Substitutions in an antibody Fv modelled against a DUF1902 domain-containing protein

The target was a DUF1902 domain-containing protein from Planctomycetia: MAQVDVPAFPCIVHLEVQDGVYRGRVANLAGIEAVASTEREMLGKIVPLFKSAVAEIHQRGDSIPWITPVPEPRSTEIKRFIPVHL

The starting Fv, numbered sequentially along each chain, was: VH: EVQLVQSGAEVKKPGASVKVSCKASGYTFDDLATHWVRQAPGQGLEWIGGIIPDFNIIKYRQKFQGRVTMTADTSTSTVYMELSSLRSEDTAVYYCARPDDDERFSGGRVGMAVWGQGTLVTVSS VL: DVQVTQSPSSLSASVGDRVTITCRSSQSIDNEFGFYTLSWYLHKPGKAPQLLIYETTKRASGVPDRFSGSGSGTDFTLTISSLQPEDFATYYCMQTDGISGTFGQGTKVEIK

Co-folded model of the target and the binder:
């Protein structure tokens, strides 16, 4: 029997830092954002939220409602990519 | 500038285990993938697995599933690869590799720009 | 698992020649997000591999402009526009989704 190998789901985060506060938002899936005092902490909040959201939709057999095309980050933002697998 | 320094060469008997370390220096942290790649004599490059410690994201090539374990110590910026039940065909140079910090700004690019020096593991009776 | 096949397995060429190496993936790696990418590496015996091209077309830092990458979908090409003595090596493509990877079997470029 062929093994099913699901590719990683791309978690794209646009983030910015203002006055020591890291604000991030998932750019390719709606409704996921976080703030923290470090980039690591902020991403540590976003990644589990992203994984849970994608896992739930995927388990139902639904198409994931990706935001496409992914918007460009603002001039004050940088972009992170985290490959998330279930 | 990020550099990866690996542990030294190992000689092992069949059935044993080996654990290779890969220490990152310079400013870097564990939200990028560190990959392990090997090359046996006369063979091509073979990807073994990858780990992103900050997110507990770990993936192994199917062929190594059950024999390989990748772990990290974030306090020392060190990643480890342990391969068990060694066979003579596991004789190879083992490399750790990762993206450059600048690659992070382009969305976590996965080009392995930084490589360790390699660790020769010899499995012989 | 994604399968990646390079062609040719080896070739002989002279300094100054244009060299083309192809790589075919069993699954399309272009999607609307651009995250299933293809990279090219150069490898010489006794040395660690060297990244040449990432994200299909982008040259890594310090890589001469005689190296170019192209392709989309399942078919990708590395081109060396004018082969130099230091370019005799084995070349590998690699497909990745950011955490998993698959190397092609390699293409050995030998001096004629």
């Amino acid at each position: 029997m062929a093994q099913v190998d699901v590719p990683a789901f791309p978690c794209i985060v646009h983030l910015e830092v203002q006055d020591g506060v890291y604000r991030g938002r998932v750019a390719n899936l709606a409704g996921i954002e976080a703030v923290a005092s470090t980039e690591r902490e902020m991403l540590g909040k976003i990644v589990p939220l992203f994984k849970s959201a994608v896992a739930e939709i995927h388990q139902r057999g639904d198409s994931i409602p990706w935001i496409t095309p992914v918007p460009e980050p603002r001039s004050t933002e940088i972009k992170r990519f985290i490959p998330v697998h279930l | 500038e990020v550099q990866l320094v690996q542990s030294g060469a190992e000689v092992k008997k069949p059935g044993a285990s080996v654990k290779v370390s890969c220490k990152a220096s310079g400013y870097t942290f564990d939200d990028l993938a560190t990959h392990w790649v090997r090359q046996a004599p006369g063979q091509g490059l073979e990807w073994i697995g990858g780990i992103i410690p900050d997110f507990n994201i770990i993936k192994y090539r199917q062929k190594f599933q059950g024999r390989v374990t990748m772990t990290a110590d974030t306090s020392t910026s060190t990643v480890y690869m342990e391969l068990s039940s060694l066979r003579s065909e596991d004789t190879a140079v083992y490399y750790c590799a990762r993206p450059d910090d600048d690659e992070r700004f382009s969305g976590g690019r996965v080009g392995m720009a930084v490589w360790g020096q390699g660790t020769l593991v010899t499995v012989s009776s | 698992d994604v399968q990646v096949t390079q062609s040719p397995s080896s070739l002989s060429a002279s300094v100054g020649d244009r060299v083309t190496i192809t790589c075919r993936s069993s699954q399309s790696i272009d999607n609307e997000f651009g995250f299933y990418t293809l990279s090219w590496y150069l490898h010489k015996p006794g040395k660690a591999p060297q990244l040449l091209i990432y994200e299909t077309t982008k040259r890594a830092s310090g890589v001469p402009d005689r190296f170019s990458g192209s392709g989309s979908g399942t078919d990708f090409t590395l081109t060396i526009s004018s082969l130099q003595p230091e370019d005799f090596a084995t070349y590998y493509c690699m497909q990745t989704d950011g955490i998993s990877g698959t190397f092609g079997q390699g293409t050995k470029v030998e001096i004629k």

All structures and changes in binding were computed predictions, not measurements.

The first mutant was VH R109I + VL D97N. VH R109 had no stable target contact, while VL D97, in CDR-L3, lay against target A8 and hydrogen-bonded to its backbone. The mutant was predicted to bind more avidly than the starting design and became the parent sequence. VH I109 also lacked a stable contact, but VL N97 bonded to the backbone of target V6 and A8 and rested on P7. Elsewhere, VH D30 and D31 gained salt bridges to target R40 and R80, respectively. An amide can donate as well as accept hydrogen bonds, which may suit this target loop, although the comparison did not separate the two substitutions.

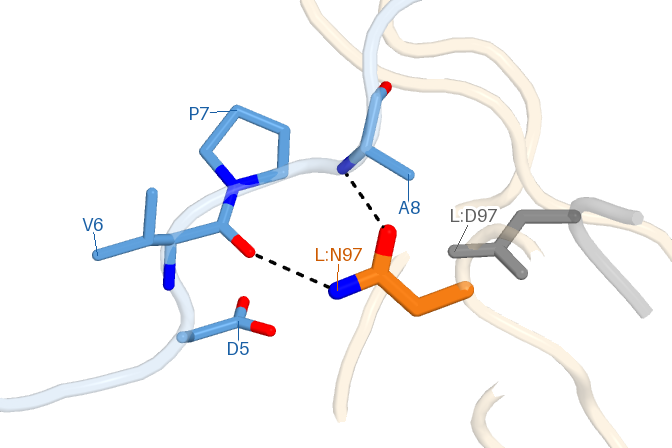
VL D97N beside target D5, V6, P7 and A8, with the old side chain in gray, the new one in orange and target residues in blue. Dashes in these pictures mark polar contacts in a single prediction; the discussion ignores those that don't recur across predictions.

In VH R104Y + VL N97D, the VL amide that bonded to target V6 and A8 reverted to aspartate. VH R104, in CDR-H3, had formed a salt bridge with target E39 and a backbone hydrogen bond to target R80, lying against it despite their like charges. According to the prediction, the pair made the Fv far worse at holding the target. The pose shifted, VH Y104 found no lasting contact, and VL D97 touched only target A8. Losing either the salt bridge or the amide could have contributed.

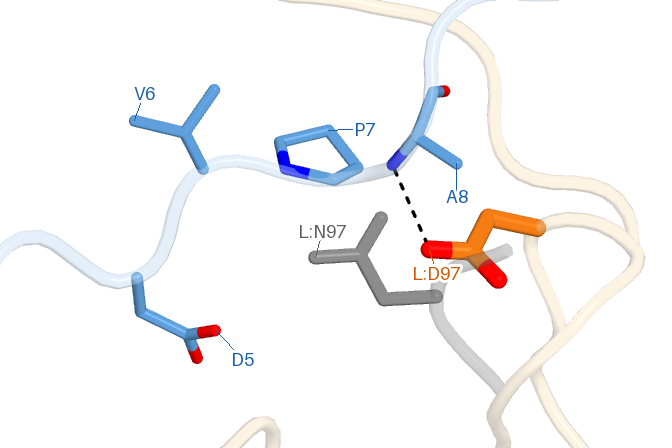
VL N97D beside target D5, V6, P7 and A8.

VH R104P changed only the arginine that engaged target E39 and R80. Predicted binding after this substitution was sharply reduced. VH P104 merely grazed target R80, and the salt bridge from VH D30 to target R40 disappeared. As neither tyrosine nor proline reproduced its contacts, the long cationic side chain appeared useful in this parent sequence; proline may also have distorted the loop.

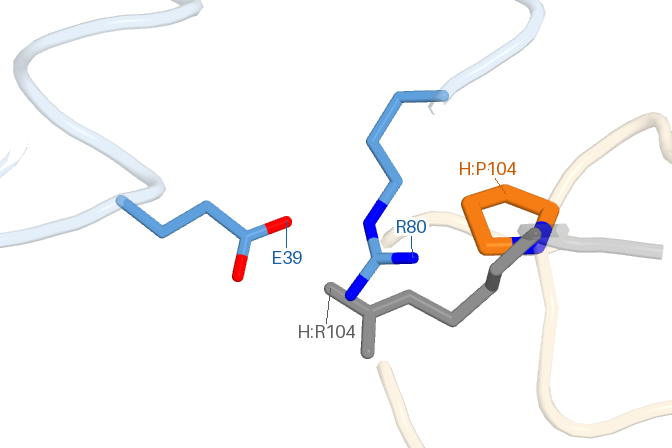
VH R104P with target E39 and R80.

VH D54F replaced a CDR-H2 aspartate that lay against R40, in a target helix, and formed a salt bridge with it. The mutant was expected to bind far more avidly than the parent sequence and was carried forward. VH F54 covered target R40 and G44, and VH I57 gained contact with target V84, although VH R104 lost its salt bridge to target E39. Glycine leaves room on a helix surface, and a ring lying there, along the arginine side chain, probably contributed more than the ion pair had.

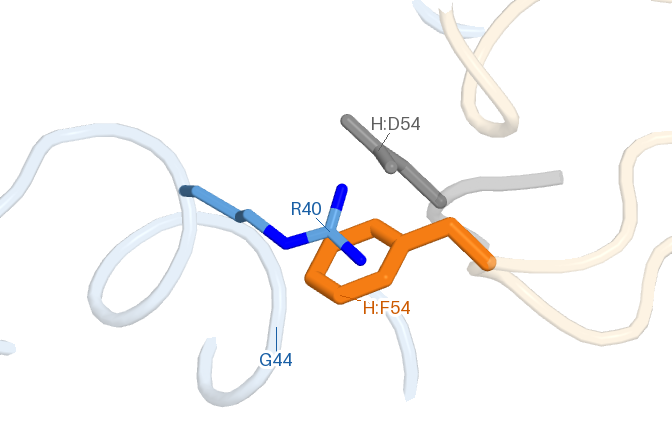
VH D54F with target R40 and G44.

VH F54S exchanged the ring on target R40 and G44 for a small polar side chain. According to the prediction, this made the Fv much worse at holding the target. VH S54 scarcely reached target R40, and VH I57 lost contact with target H85. Serine was presumably too small to cover the helix surface.

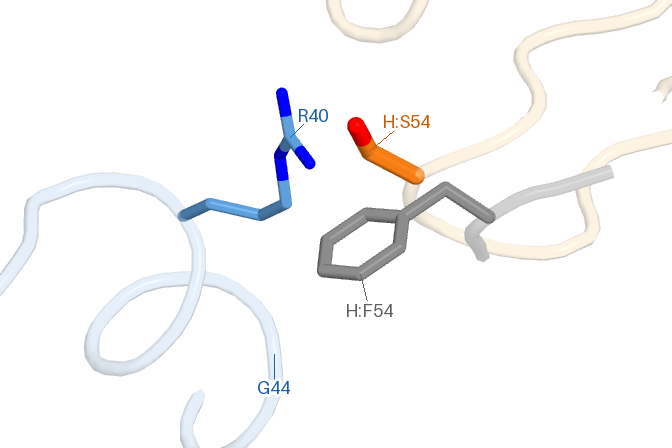
VH F54S with target R40 and G44.

VH K59R + VL F33I altered a CDR-H2 lysine resting on target H85 and a CDR-L1 phenylalanine touching target P10 and V70. Computed binding after these substitutions was reduced. VH R59 kept its contact and added a hydrogen bond to target H85, but VH I57 lost target V84 and H85. VL I33 met target W66 in place of P10 and V70. Either disturbance of VH I57 or removal of the VL ring may have outweighed the added bond.

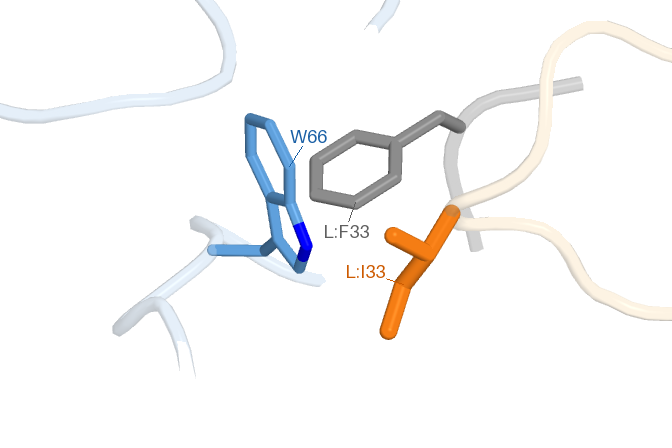
VL F33I near target W66, with the old binder laid onto the new pose.

In VH S106W + VL I99S, the original CDR-H3 serine only brushed target F81, whereas the CDR-L3 isoleucine lay against target H85 and made a backbone hydrogen bond to it. The mutant was predicted to bind far less avidly than the parent sequence. VH W106 settled against target F81, while VL S99 hydrogen-bonded to target H85 without packing against it, and VH I57 lost target V84. Reduced nonpolar contact around target V84 and H85 was a plausible cause, but a penalty from the bulky tryptophan could not be excluded.

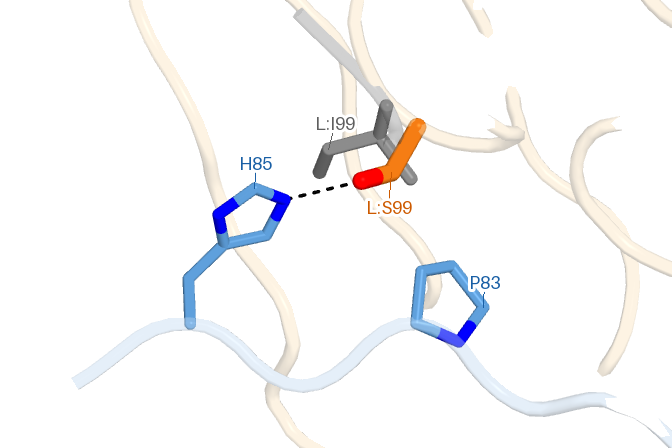
VL I99S with target P83 and H85.

VL F35L replaced a CDR-L1 ring that sat against target A8, P10 and F81. According to the prediction, it made the Fv better at holding the target, and the mutant became the parent sequence. VL L35 kept the same partners, and nearby VL F33 gained contact with target N28. The smaller hydrophobic side chain may have let the loop settle more closely.

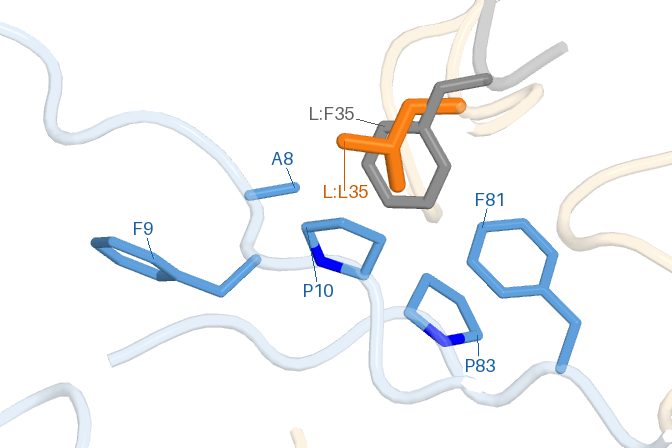
VL F35L among target A8, F9, P10, F81 and P83.

VH F54T put threonine in place of the ring covering target R40 and G44. Modelled binding after this substitution was greatly reduced. VH T54 hydrogen-bonded to target R40 but lacked the ring's packing. Salt bridges from VH D31 to target R40 and from VH K59 to target D5 were lost, as was the backbone hydrogen bond from VH N56 to target K51. As with aspartate and serine, a small polar group seemed a poor replacement for an aromatic surface.

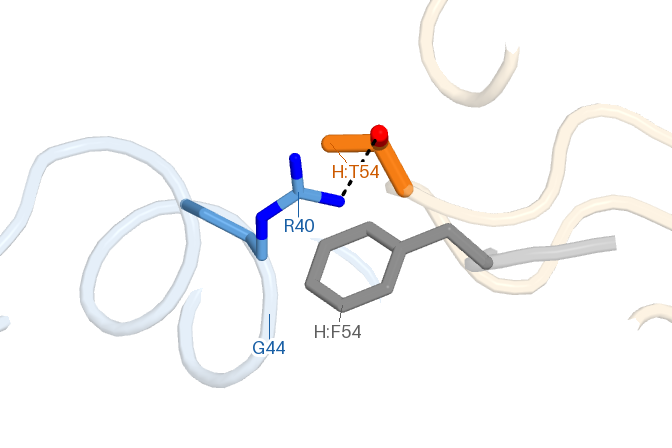
VH F54T with target R40 and G44.

VH F105Y added a hydroxyl to a CDR-H3 residue whose ring rested on target L43 and R80 and whose backbone hydrogen-bonded to that of target F81. The mutant was expected to bind about as avidly as the parent sequence, which was retained. VH Y105 preserved these interactions and also reached target E39. The ring and backbone, common to both residues, probably supplied most of what this position contributed.

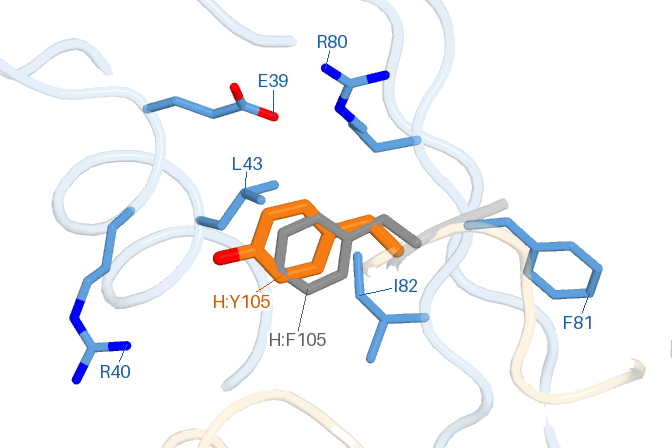
VH F105Y among target E39, R40, L43, R80, F81 and I82.

VH F54W enlarged the ring on target R40 and G44. According to the prediction, it left the Fv about equally able to hold the target, and the parent sequence kept phenylalanine. VH W54 lay against target R40 and E41 and hydrogen-bonded to the R40 backbone, while VL E32 lost its hydrogen bond to target T68. The site apparently accepted either aromatic residue, with no net benefit from the larger one.

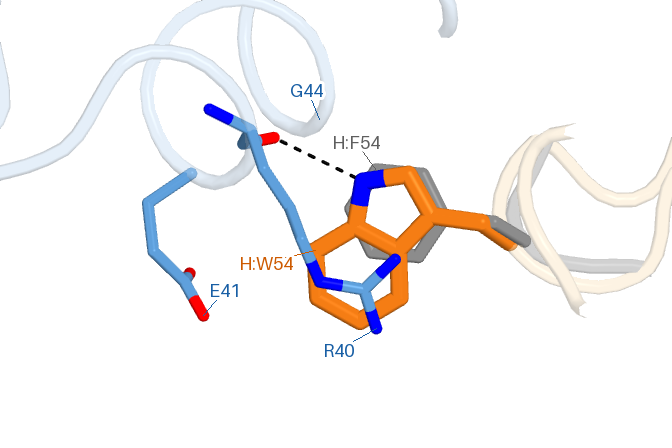
VH F54W with target R40, E41 and G44.

VL S100T added a methyl group to a CDR-L3 serine in glancing contact with target H85. Predicted binding after this substitution was steeply reduced. VL T100 had no persistent target contact, and the pose shifted. VH D31 exchanged its salt bridge to target R40 for one to R80, VH I52 met target P83, and VH N56 and I57 lost target K51 and H85, respectively. The local contacts did not explain so large an effect, although the branched side chain may have altered the shape of the loop.

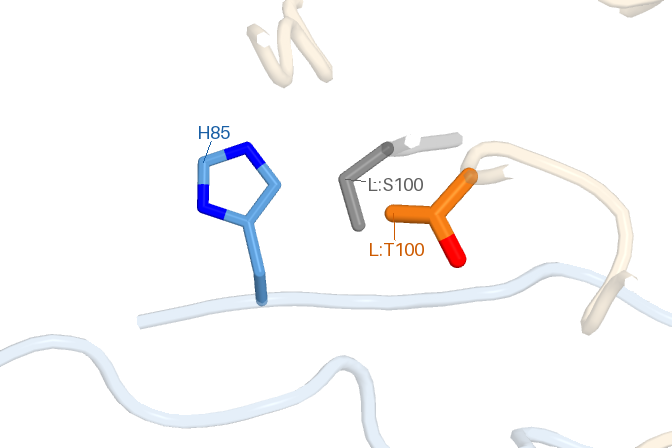
VL S100T near target H85.

VH F54T + VH F55L replaced adjacent CDR-H2 rings, the first lying on target R40 and G44 and the second against target L43, V47 and I82. The mutant was predicted to bind far less avidly than the parent sequence. The complex could not be modelled reliably, so no new contacts were assigned. VH F54T alone had already carried a large predicted penalty, leaving the effect of the leucine unresolved.

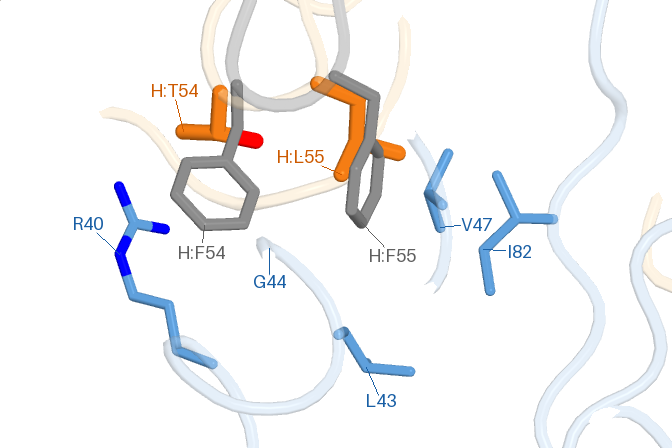
VH F54T + VH F55L near target R40, L43, G44, V47 and I82, with the mutant laid onto the pose of the parent sequence.

VH F55K + VL I99L changed the ring against target L43, V47 and I82 together with the isoleucine on target H85. According to the prediction, the pair made the Fv much worse at holding the target. Its placement was again too uncertain for contacts to be read. A charged lysine would probably be costly to bury in this hydrophobic patch, but its effect was not separated from that of VL I99L.

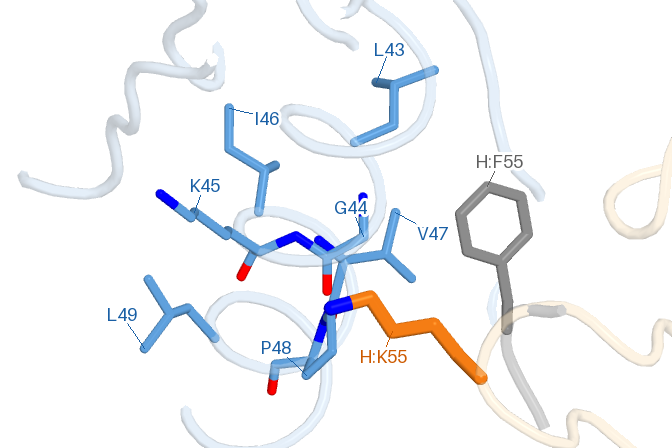
VH F55K beside the target segment from L43 to L49, with the mutant laid onto the pose of the parent sequence.

VL N97D restored the starting aspartate at a position where asparagine now made only light contact with target A8 and H85. Computed binding after this substitution was greatly reduced. VL D97 skimmed target A8, F81 and P83, while VH N56, I57 and K59 lost their interactions with target K51, H85 and D5, respectively. This single substitution supported a preference for the neutral amide, consistent with both double mutants involving this position. The sparse local contacts did not establish why; a negative charge without a partner may have been unfavorable beside this largely nonpolar surface.

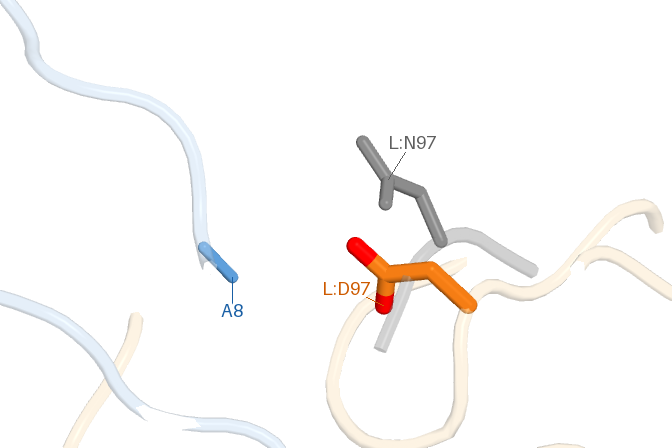
VL N97D near target A8, with the old binder laid onto the new pose.

The best design in the series carried VH D54F + VH R109I + VL F35L + VL D97N and was predicted to bind far more avidly than the starting Fv, with a confidently modelled interface. Its sequence was: VH: EVQLVQSGAEVKKPGASVKVSCKASGYTFDDLATHWVRQAPGQGLEWIGGIIPFFNIIKYRQKFQGRVTMTADTSTSTVYMELSSLRSEDTAVYYCARPDDDERFSGGIVGMAVWGQGTLVTVSS VL: DVQVTQSPSSLSASVGDRVTITCRSSQSIDNEFGLYTLSWYLHKPGKAPQLLIYETTKRASGVPDRFSGSGSGTDFTLTISSLQPEDFATYYCMQTNGISGTFGQGTKVEIK

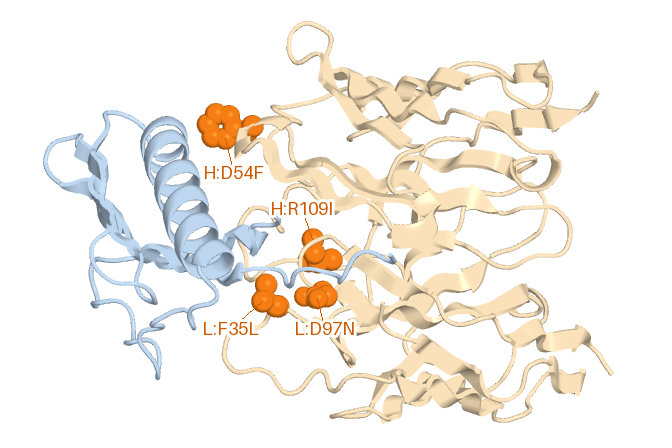
The whole final complex, with the target in pale blue, the binder in pale orange and side chains that differ from the start as orange spheres.

Overall, the predictions favored an aromatic residue, phenylalanine or tryptophan, at VH 54 over target R40 and G44. They also favored leucine over phenylalanine at VL 35, against target A8, P10 and F81, and asparagine over aspartate at VL 97. Either phenylalanine or tyrosine served at VH 105, against target L43 and R80. Further hydrophobic contact came from VH F55 on target L43, V47 and I82, from VH I57 and VL I99 around target H85, and from VL F33 near target P10, W66 and V70, although none of these was varied alone. Complementary charges completed the modelled interface, with VH D30 and D31 paired to target R40 and VH K59 to target D5.

The predictions disfavored small polar residues at VH 54, aspartate at VL 97, proline in place of VH R104 and threonine in place of VL S100. Lysine at VH 55 and serine at VL 99 also appeared best avoided, on the weaker evidence of double mutants. In these models, a new hydrogen bond generally did not make up for lost nonpolar contact.